Student: The target is an acetyltransferase (GNAT) family protein from Actinomycetes: MIGDLTLVVASVEQATIEIGWVLHPEAQGRGYAAEASAALLDLAVDLLGAHRVVAQLDARNTASARLCERLGMRLETRHLDEEFCKGEWTSTLVDALLARER

The starting antibody Fv, numbered sequentially along each chain, is: VH: QVQLQQPGAELVKPGASVKLSCKASGYTSTDYYAHWVKQRPGHGLEWIGEIDIEDGGPNYNEKIQKKATLTADKSSSTAFMQLSSLTSEDSAVYYCAREGDDGLPDVWGAGTTVTVSS VL: DILLTQSPAILSVSPGERVSFSCRASQSVIDLLHWYQQRTNGSPRLLIKYASELESGIPSRFSGSGSGTDFTLSINSVESEDIANYYCQQNLGIRLTFGSGTKLEIK

Here is the predicted structure of the unmutated complex.
């Protein structure tokens, strides 16, 4: 198992789907994570008809940022100290891709 | 101990290519990205790109002229950078660096000085 | 494209003095701003990560502060071994950018 994958309809009206992942340390190399995430993106666009796909990630999570880069997603928004987690404030990045950019 | 070993110097002619090596030791190189950074004499640091040693997947600095091709050989724990079509502006020290667990270049090689002269 | 501007280009101080280095980003980099030291003929050395976190093995006289676009590296009592160039670096969205650098001299 390479990790947990999520897909959430963020807005039906705006045809926006959020995708997400939690990568397990025991997962084989980064190639599998990229392949699985690309399939999730394809599902969002091709089967579910998303116009816009978004991902939210911890600003310090370089592995997640690289996955977004491999998916062709663009950094759009950054939120300083958005979440208090495990005794510290964390910041969030929001990356996005339009269906026509795939 | 964690180390990145680079040759000290390379002398090349204009128009030629050179392949620079960065050999990792003291850690599992397939678990970490390797970065390449250029520094011309009297200038600051310029990021060239990074490579995943496990799958050979490079990412390049798209804002500079592409002179570099990054590759890796995981069996020898070595990252490579080939510089092509060299001019005098490519004369620089080229560093490799390991990206540590915090996602940052935390261990640096001593650098390879590339001199392009006729 | 995120530009990091460091000022001043050169700082000259006496031993034991407090010194501060400025780095300004053209856009918010949150706290993804890090500081490196490079001594003459040496490799870059990571000092401060994520604006304010001291890297293991770095003397406690070094500190960092700031967030967003304005960042400061400080040395509370400069020693002769601190003669070097200092660079800020950001890695928002995996792309690394280094600042222009500030040279520290001891008068």

Tutor: Every structure and binding outcome here is a computed prediction rather than a measurement.

Student: The first mutant is VH Y32->F + VH G57->R + VL G93->M + VL I94->V. Only VL I94 has steady contacts, with target A65, R66 and E69. Does this disrupt association?

Tutor: No, predicted association is promoted, and this becomes the reference. VL M93 reaches target A65, L75 and D95, while VL V94 keeps A65 and R66. VH R57 lies against target R70 despite their like charges, VH F32 grazes target R30, and VH D31 gains a salt bridge to R30. The added packing may help, but this mutant cannot apportion credit.

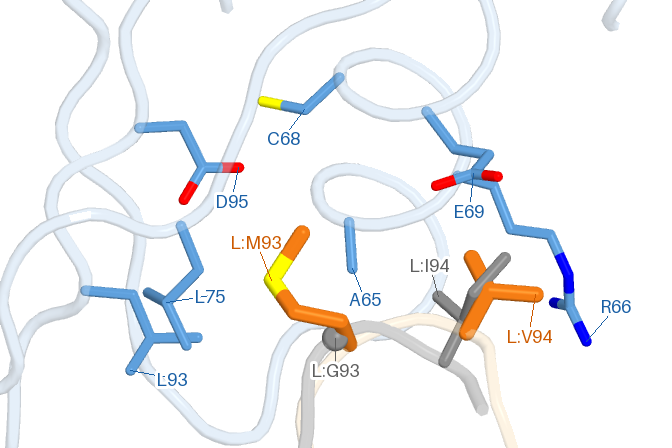
VL I94->V and VL G93->M near target A65, R66, E69, L75 and D95, with old side chains gray, new ones orange and target residues blue. In every panel, a dashed line is a polar contact in that particular model; the text follows the consensus of the predictions, so the two can differ.

Student: VH E50 and VL D31 form salt bridges with target R66 and R60, respectively. VH R57 touches target R70, and VL Y50 touches R60. Would VH E50->Q + VH R57->E + VL D31->S + VL Y50->N be preferred over the reference?

Tutor: No, the reference is predicted to bind far better. The mutant has no reliable pose. Removing acidic partners of the target's arginines may contribute.

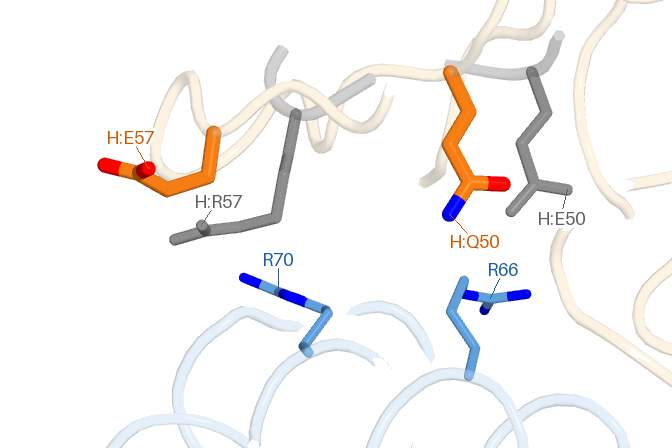
VH R57->E and VH E50->Q beside target R66 and R70.

Student: Is binding impaired by VL Y50->D alone, replacing the ring against target R60?

Tutor: Yes, severely, in the prediction. The aspartate still touches R60 and even forms a salt bridge. I infer that a broad aromatic face suits this arginine better than another acid, with VL D31 and E53 already pairing with it.

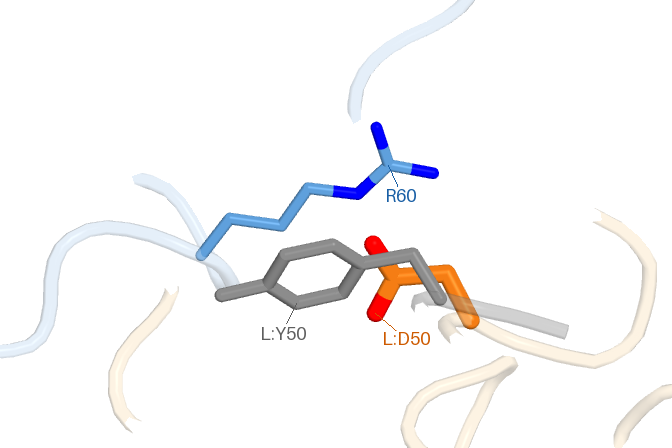
VL Y50->D beside target R60.

Student: Next is VH F32->M + VH E50->L + VH R57->L + VL D31->N. The old residues respectively graze target R30, pair with R66, touch R70 and pair with R60. Is association disrupted?

Tutor: Yes, predicted association weakens. The leucines lie against R66 and R70, VL N31 touches target L80, and VH M32 has no steady partner. Hydrogen bonds appear from VH N59 to target R70 and VH E99 to target T62, but VL M93 loses target D95. These gains may not repay the lost salt bridges.

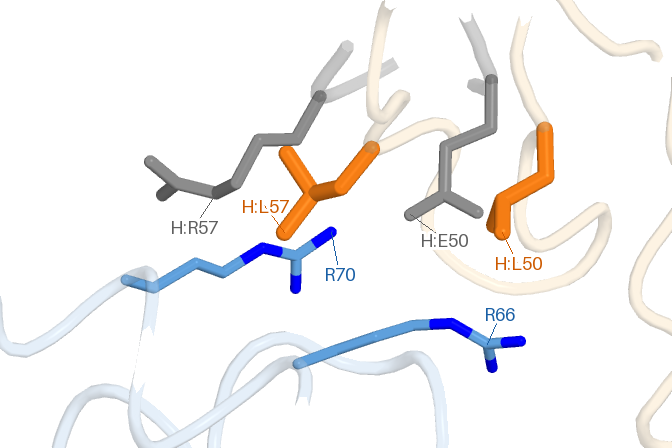
VH R57->L and VH E50->L beside target R66 and R70.

Student: VH P105, in CDR-H3, has no steady target contact. Would VH P105->I be preferred?

Tutor: Yes, it is predicted to bind better and becomes the reference. The isoleucine makes no steady contact either, so contacts don't explain the gain. Replacing proline might change how the loop settles.

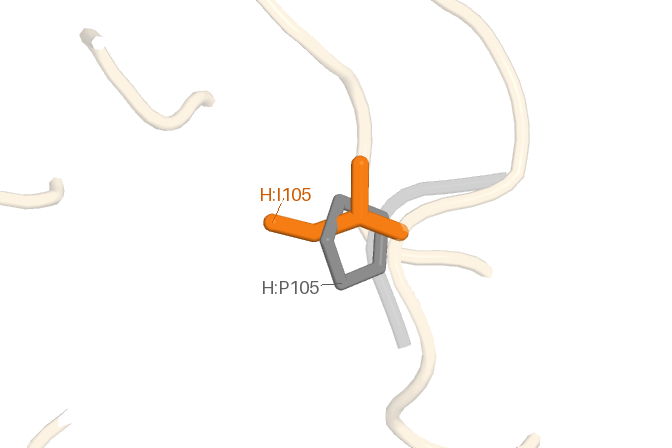
VH P105->I, with no target residue close enough to draw.

Student: In this reference, VH D31 grazes target Q28, VH E99 pairs with target R66, VL Y50 touches target R60, and VL V94 touches target T62 and R66. Is binding impaired by VH D31->I + VH E99->Y + VL Y50->V + VL V94->L?

Tutor: Yes, predicted binding is much poorer, with no dependable pose. Losing the acid at R66 and the ring at R60 could both matter.

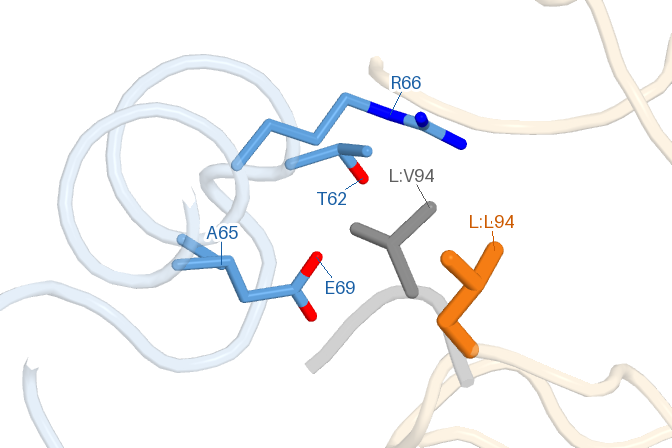
VL V94->L near target T62, A65, R66 and E69.

Student: VL L32, in CDR-L1, rests against target A59 and R60. Does VL L32->F disrupt association?

Tutor: Yes, predicted association is badly disrupted, and no convincing pose emerges. Both residues are hydrophobic, so the likely problem is fitting a larger, rigid ring against this target loop.

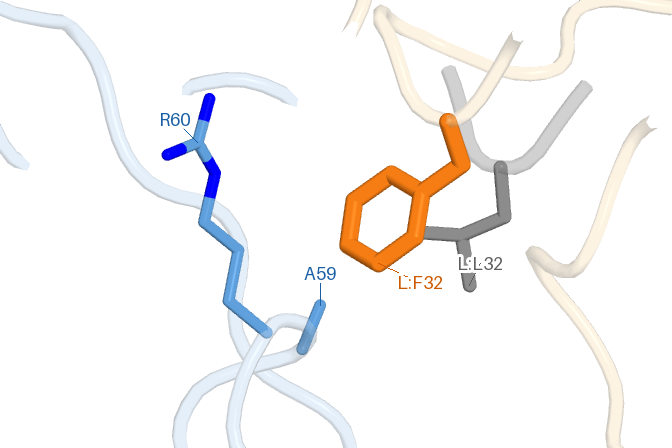
VL L32->F beside target A59 and R60.

Student: VL S28 hydrogen bonds through its backbone to target R78. Would VL S28->P be preferred?

Tutor: No, they are predicted to bind about equally, so the reference stays. Proline retains the bond, which probably uses the backbone carbonyl and has little need of serine's side chain.

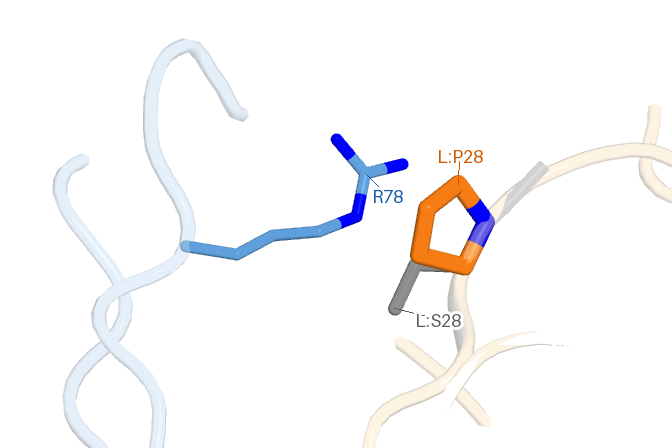
VL S28->P beside target R78.

Student: VL M93, in CDR-L3, now touches target A65, E69, L75, L93 and D95. Is binding impaired by reverting it, with VL M93->G?

Tutor: Yes, predicted binding is impaired. Glycine only brushes A65, although VL V94 picks up E69. This isolates one of the first mutations and suggests that methionine helps by filling the space between the target's helix and strands.

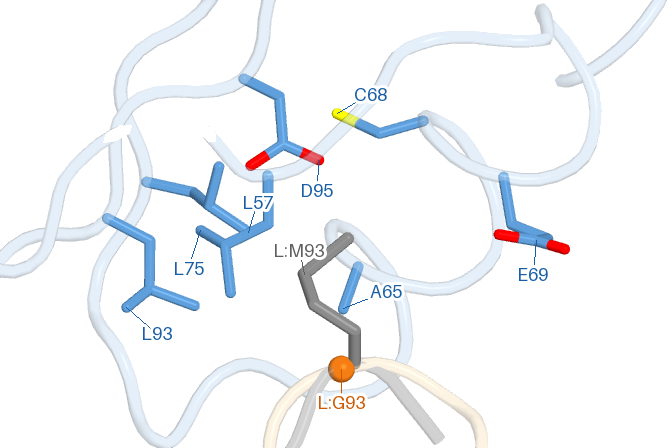
VL M93->G near target A65, E69, L75, L93 and D95.

Student: VH Y33 touches target R66, and VH H35 grazes it. VL Q27 hydrogen bonds to target R78, and VL R95 pairs with target E69. Does VH Y33->F + VH H35->W + VL Q27->D + VL R95->I disrupt association?

Tutor: Yes, the modelled association is far weaker. The pose shifts, with VH F33 on target R30 and R70, VH W35 only grazing R66, and VL I95 without a steady partner. VL D27 gains a salt bridge to R78. VH E50 gains one to R70, but VH D55 loses its own, and VL M93 leaves target A65. Giving up the charge pair with E69 may help unseat the binder.

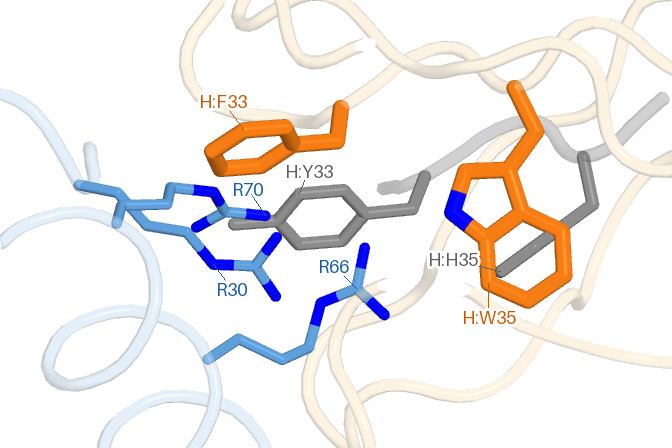
VH Y33->F and VH H35->W near target R30, R66 and R70.

Student: Would VH Y33->E + VH E50->L + VH D52->N + VH G103->R be preferred? The first two positions meet target R66 through packing and a salt bridge, VH D52 pairs with target R70, and VH G103 grazes target T62.

Tutor: No, the predictions strongly favor the reference, and the mutant's placement is uncertain. Removing established acids and adding arginine near a basic surface may outweigh the new glutamate.

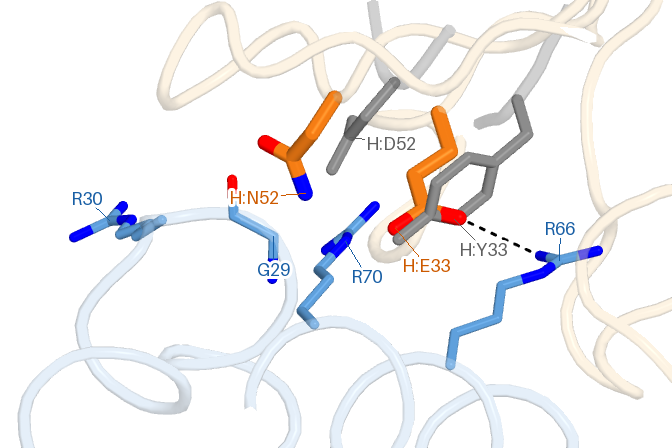
VH Y33->E and VH D52->N near target G29, R30, R66 and R70.

Student: VL I30 touches target R78, L80 and S91. VL Y50 and E53 engage target R60, and VL R95 pairs with target E69. Is binding impaired by VL I30->W + VL Y50->V + VL E53->W + VL R95->N?

Tutor: Yes, predicted binding falls sharply, without a trustworthy pose. Added bulk, lost salt bridges and the missing tyrosine are all possible causes.

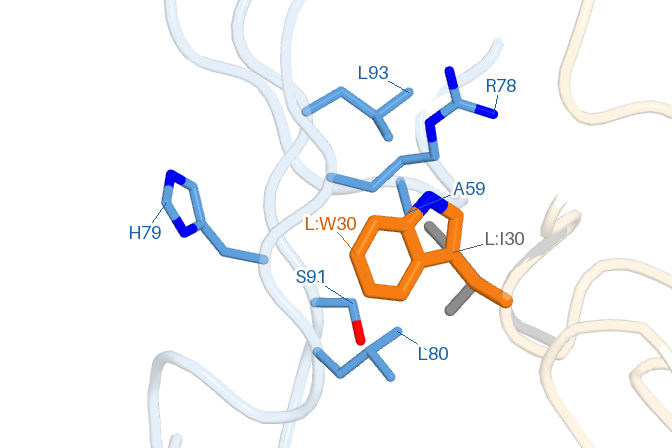
VL I30->W, laid onto the reference pose, near target R78, L80 and S91.

Student: Does VL I30->V alone, against the same target R78, L80 and S91, disrupt association?

Tutor: No, predicted association is about the same, and the reference stays. Valine keeps L80 and S91 but loses R78, suggesting that a smaller branched side chain supplies the packing that matters.

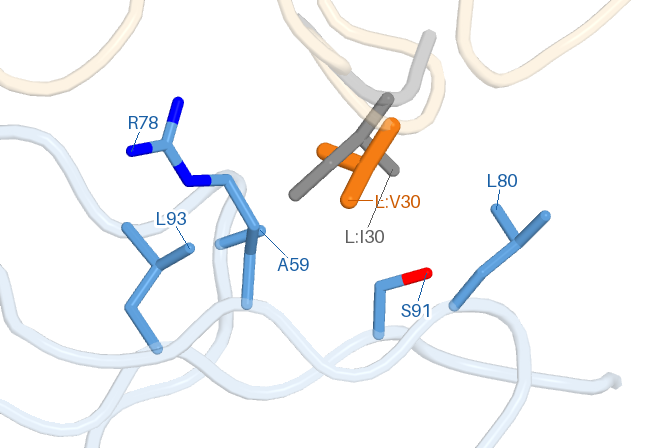
VL I30->V near target R78, L80 and S91.

Student: VL L92 lies on target L75, R78 and L93. Would VL L92->I be preferred?

Tutor: No, the reference is predicted to bind better. Isoleucine touches the same residues, so the contacts alone don't explain it. Branching nearer the backbone may fit these strands less well.

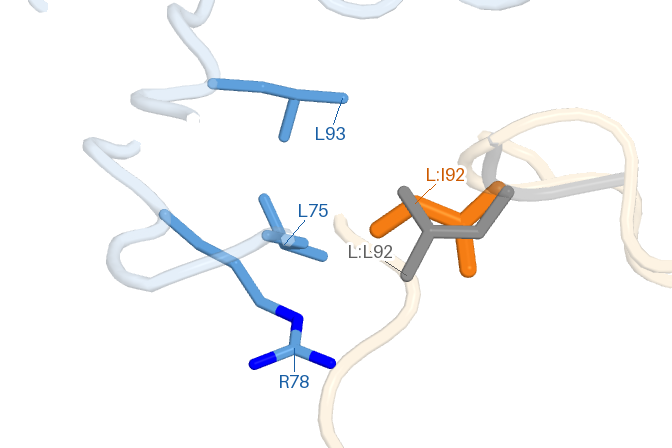
VL L92->I against target L75, R78 and L93.

Student: Is binding impaired by VH Y33->I + VH E54->Q + VL L92->F + VL V94->T? The old residues respectively touch target R66, graze G29, cover L75, R78 and L93, and touch T62 and R66.

Tutor: Yes, greatly, according to the prediction. VH I33 touches target R30 and R66, and VH Q54 touches G29. VL F92 keeps leucine's partners, while VL T94 touches target A65 and R66 and hydrogen bonds to E69. However, VL Q27 and I30 lose R78, VL M93 loses A65, and VL E53 nears the like-charged target E88. The larger ring might displace neighboring contacts, though its effect isn't isolated.

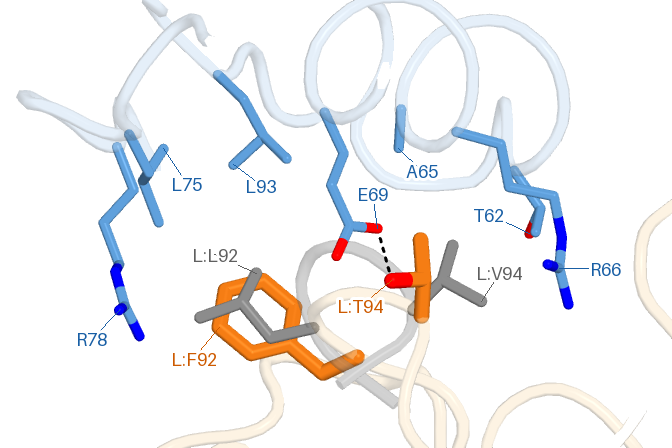
VL L92->F and VL V94->T near target A65, R66, E69, L75, R78 and L93.

Student: VH D55, VL E53 and VL R95 form salt bridges with target R70, R60 and E69, respectively, and VH G103 grazes target T62. Does VH D55->L + VH G103->N + VL E53->F + VL R95->Y disrupt association?

Tutor: Yes, predicted association suffers heavily, and no pose is well supported. Stripping charged partners from across the interface is a plausible reason.

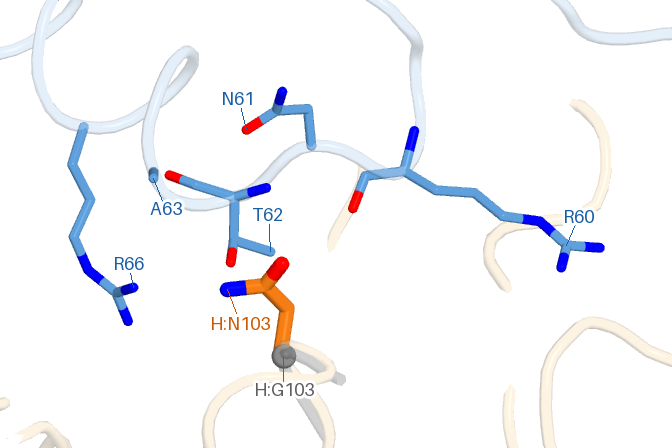
VH G103->N, laid onto the reference pose, near target R60, T62 and R66.

Student: Would VL L32->Y be preferred, replacing the leucine against target A59 and R60?

Tutor: No, the reference is predicted to bind far better. As with phenylalanine, there is no reliable pose, which strengthens the inference that an aromatic ring doesn't fit here.

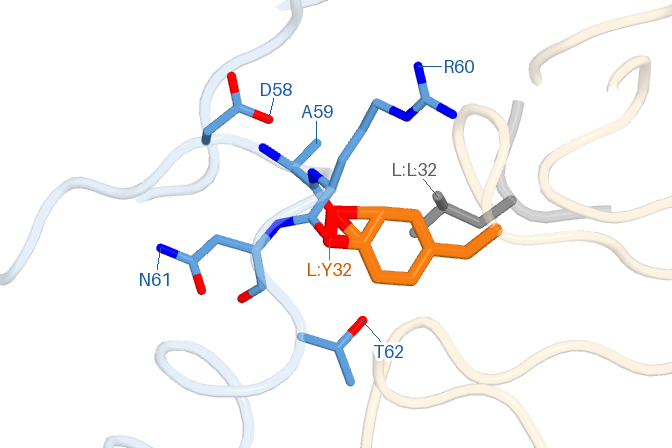
VL L32->Y near target D58, A59, R60 and N61.

Student: Which design is best overall?

Tutor: The one carrying VH Y32->F + VH G57->R + VH P105->I + VL G93->M + VL I94->V. It is predicted to bind far better than the start, with moderate confidence in its interface: VH: QVQLQQPGAELVKPGASVKLSCKASGYTSTDFYAHWVKQRPGHGLEWIGEIDIEDGRPNYNEKIQKKATLTADKSSSTAFMQLSSLTSEDSAVYYCAREGDDGLIDVWGAGTTVTVSS VL: DILLTQSPAILSVSPGERVSFSCRASQSVIDLLHWYQQRTNGSPRLLIKYASELESGIPSRFSGSGSGTDFTLSINSVESEDIANYYCQQNLMVRLTFGSGTKLEIK

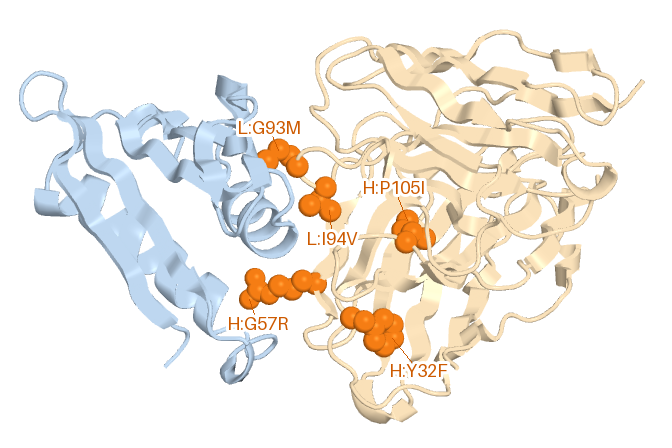
The final complex, with the target pale blue, the binder pale orange and side chains that differ from the start as orange spheres.

Student: What does this target want from a binder?

Tutor: The predictions favor opposite charges around its exposed charged residues: VH E50 and E99 for target R66, VH D52 and D55 for R70, VL D31 and E53 for R60, and VL R95 for E69. These change only in combined mutants, so their individual worth is uncertain, as is that of VH Y33 against R66.

Single mutations give clearer evidence on shape. They favor tyrosine at VL 50 against target R60, leucine at VL 32 and VL 92, and methionine at VL 93 between the target's helix and strands. Isoleucine at VH 105 helps without a steady contact, while VL 30 tolerates valine and VL 28 proline.

The predictions argue against aromatic rings at VL 32, isoleucine at VL 92, glycine at VL 93, removing several charge pairs together, and trading the VL Y50 ring for aspartate, even though that adds a salt bridge.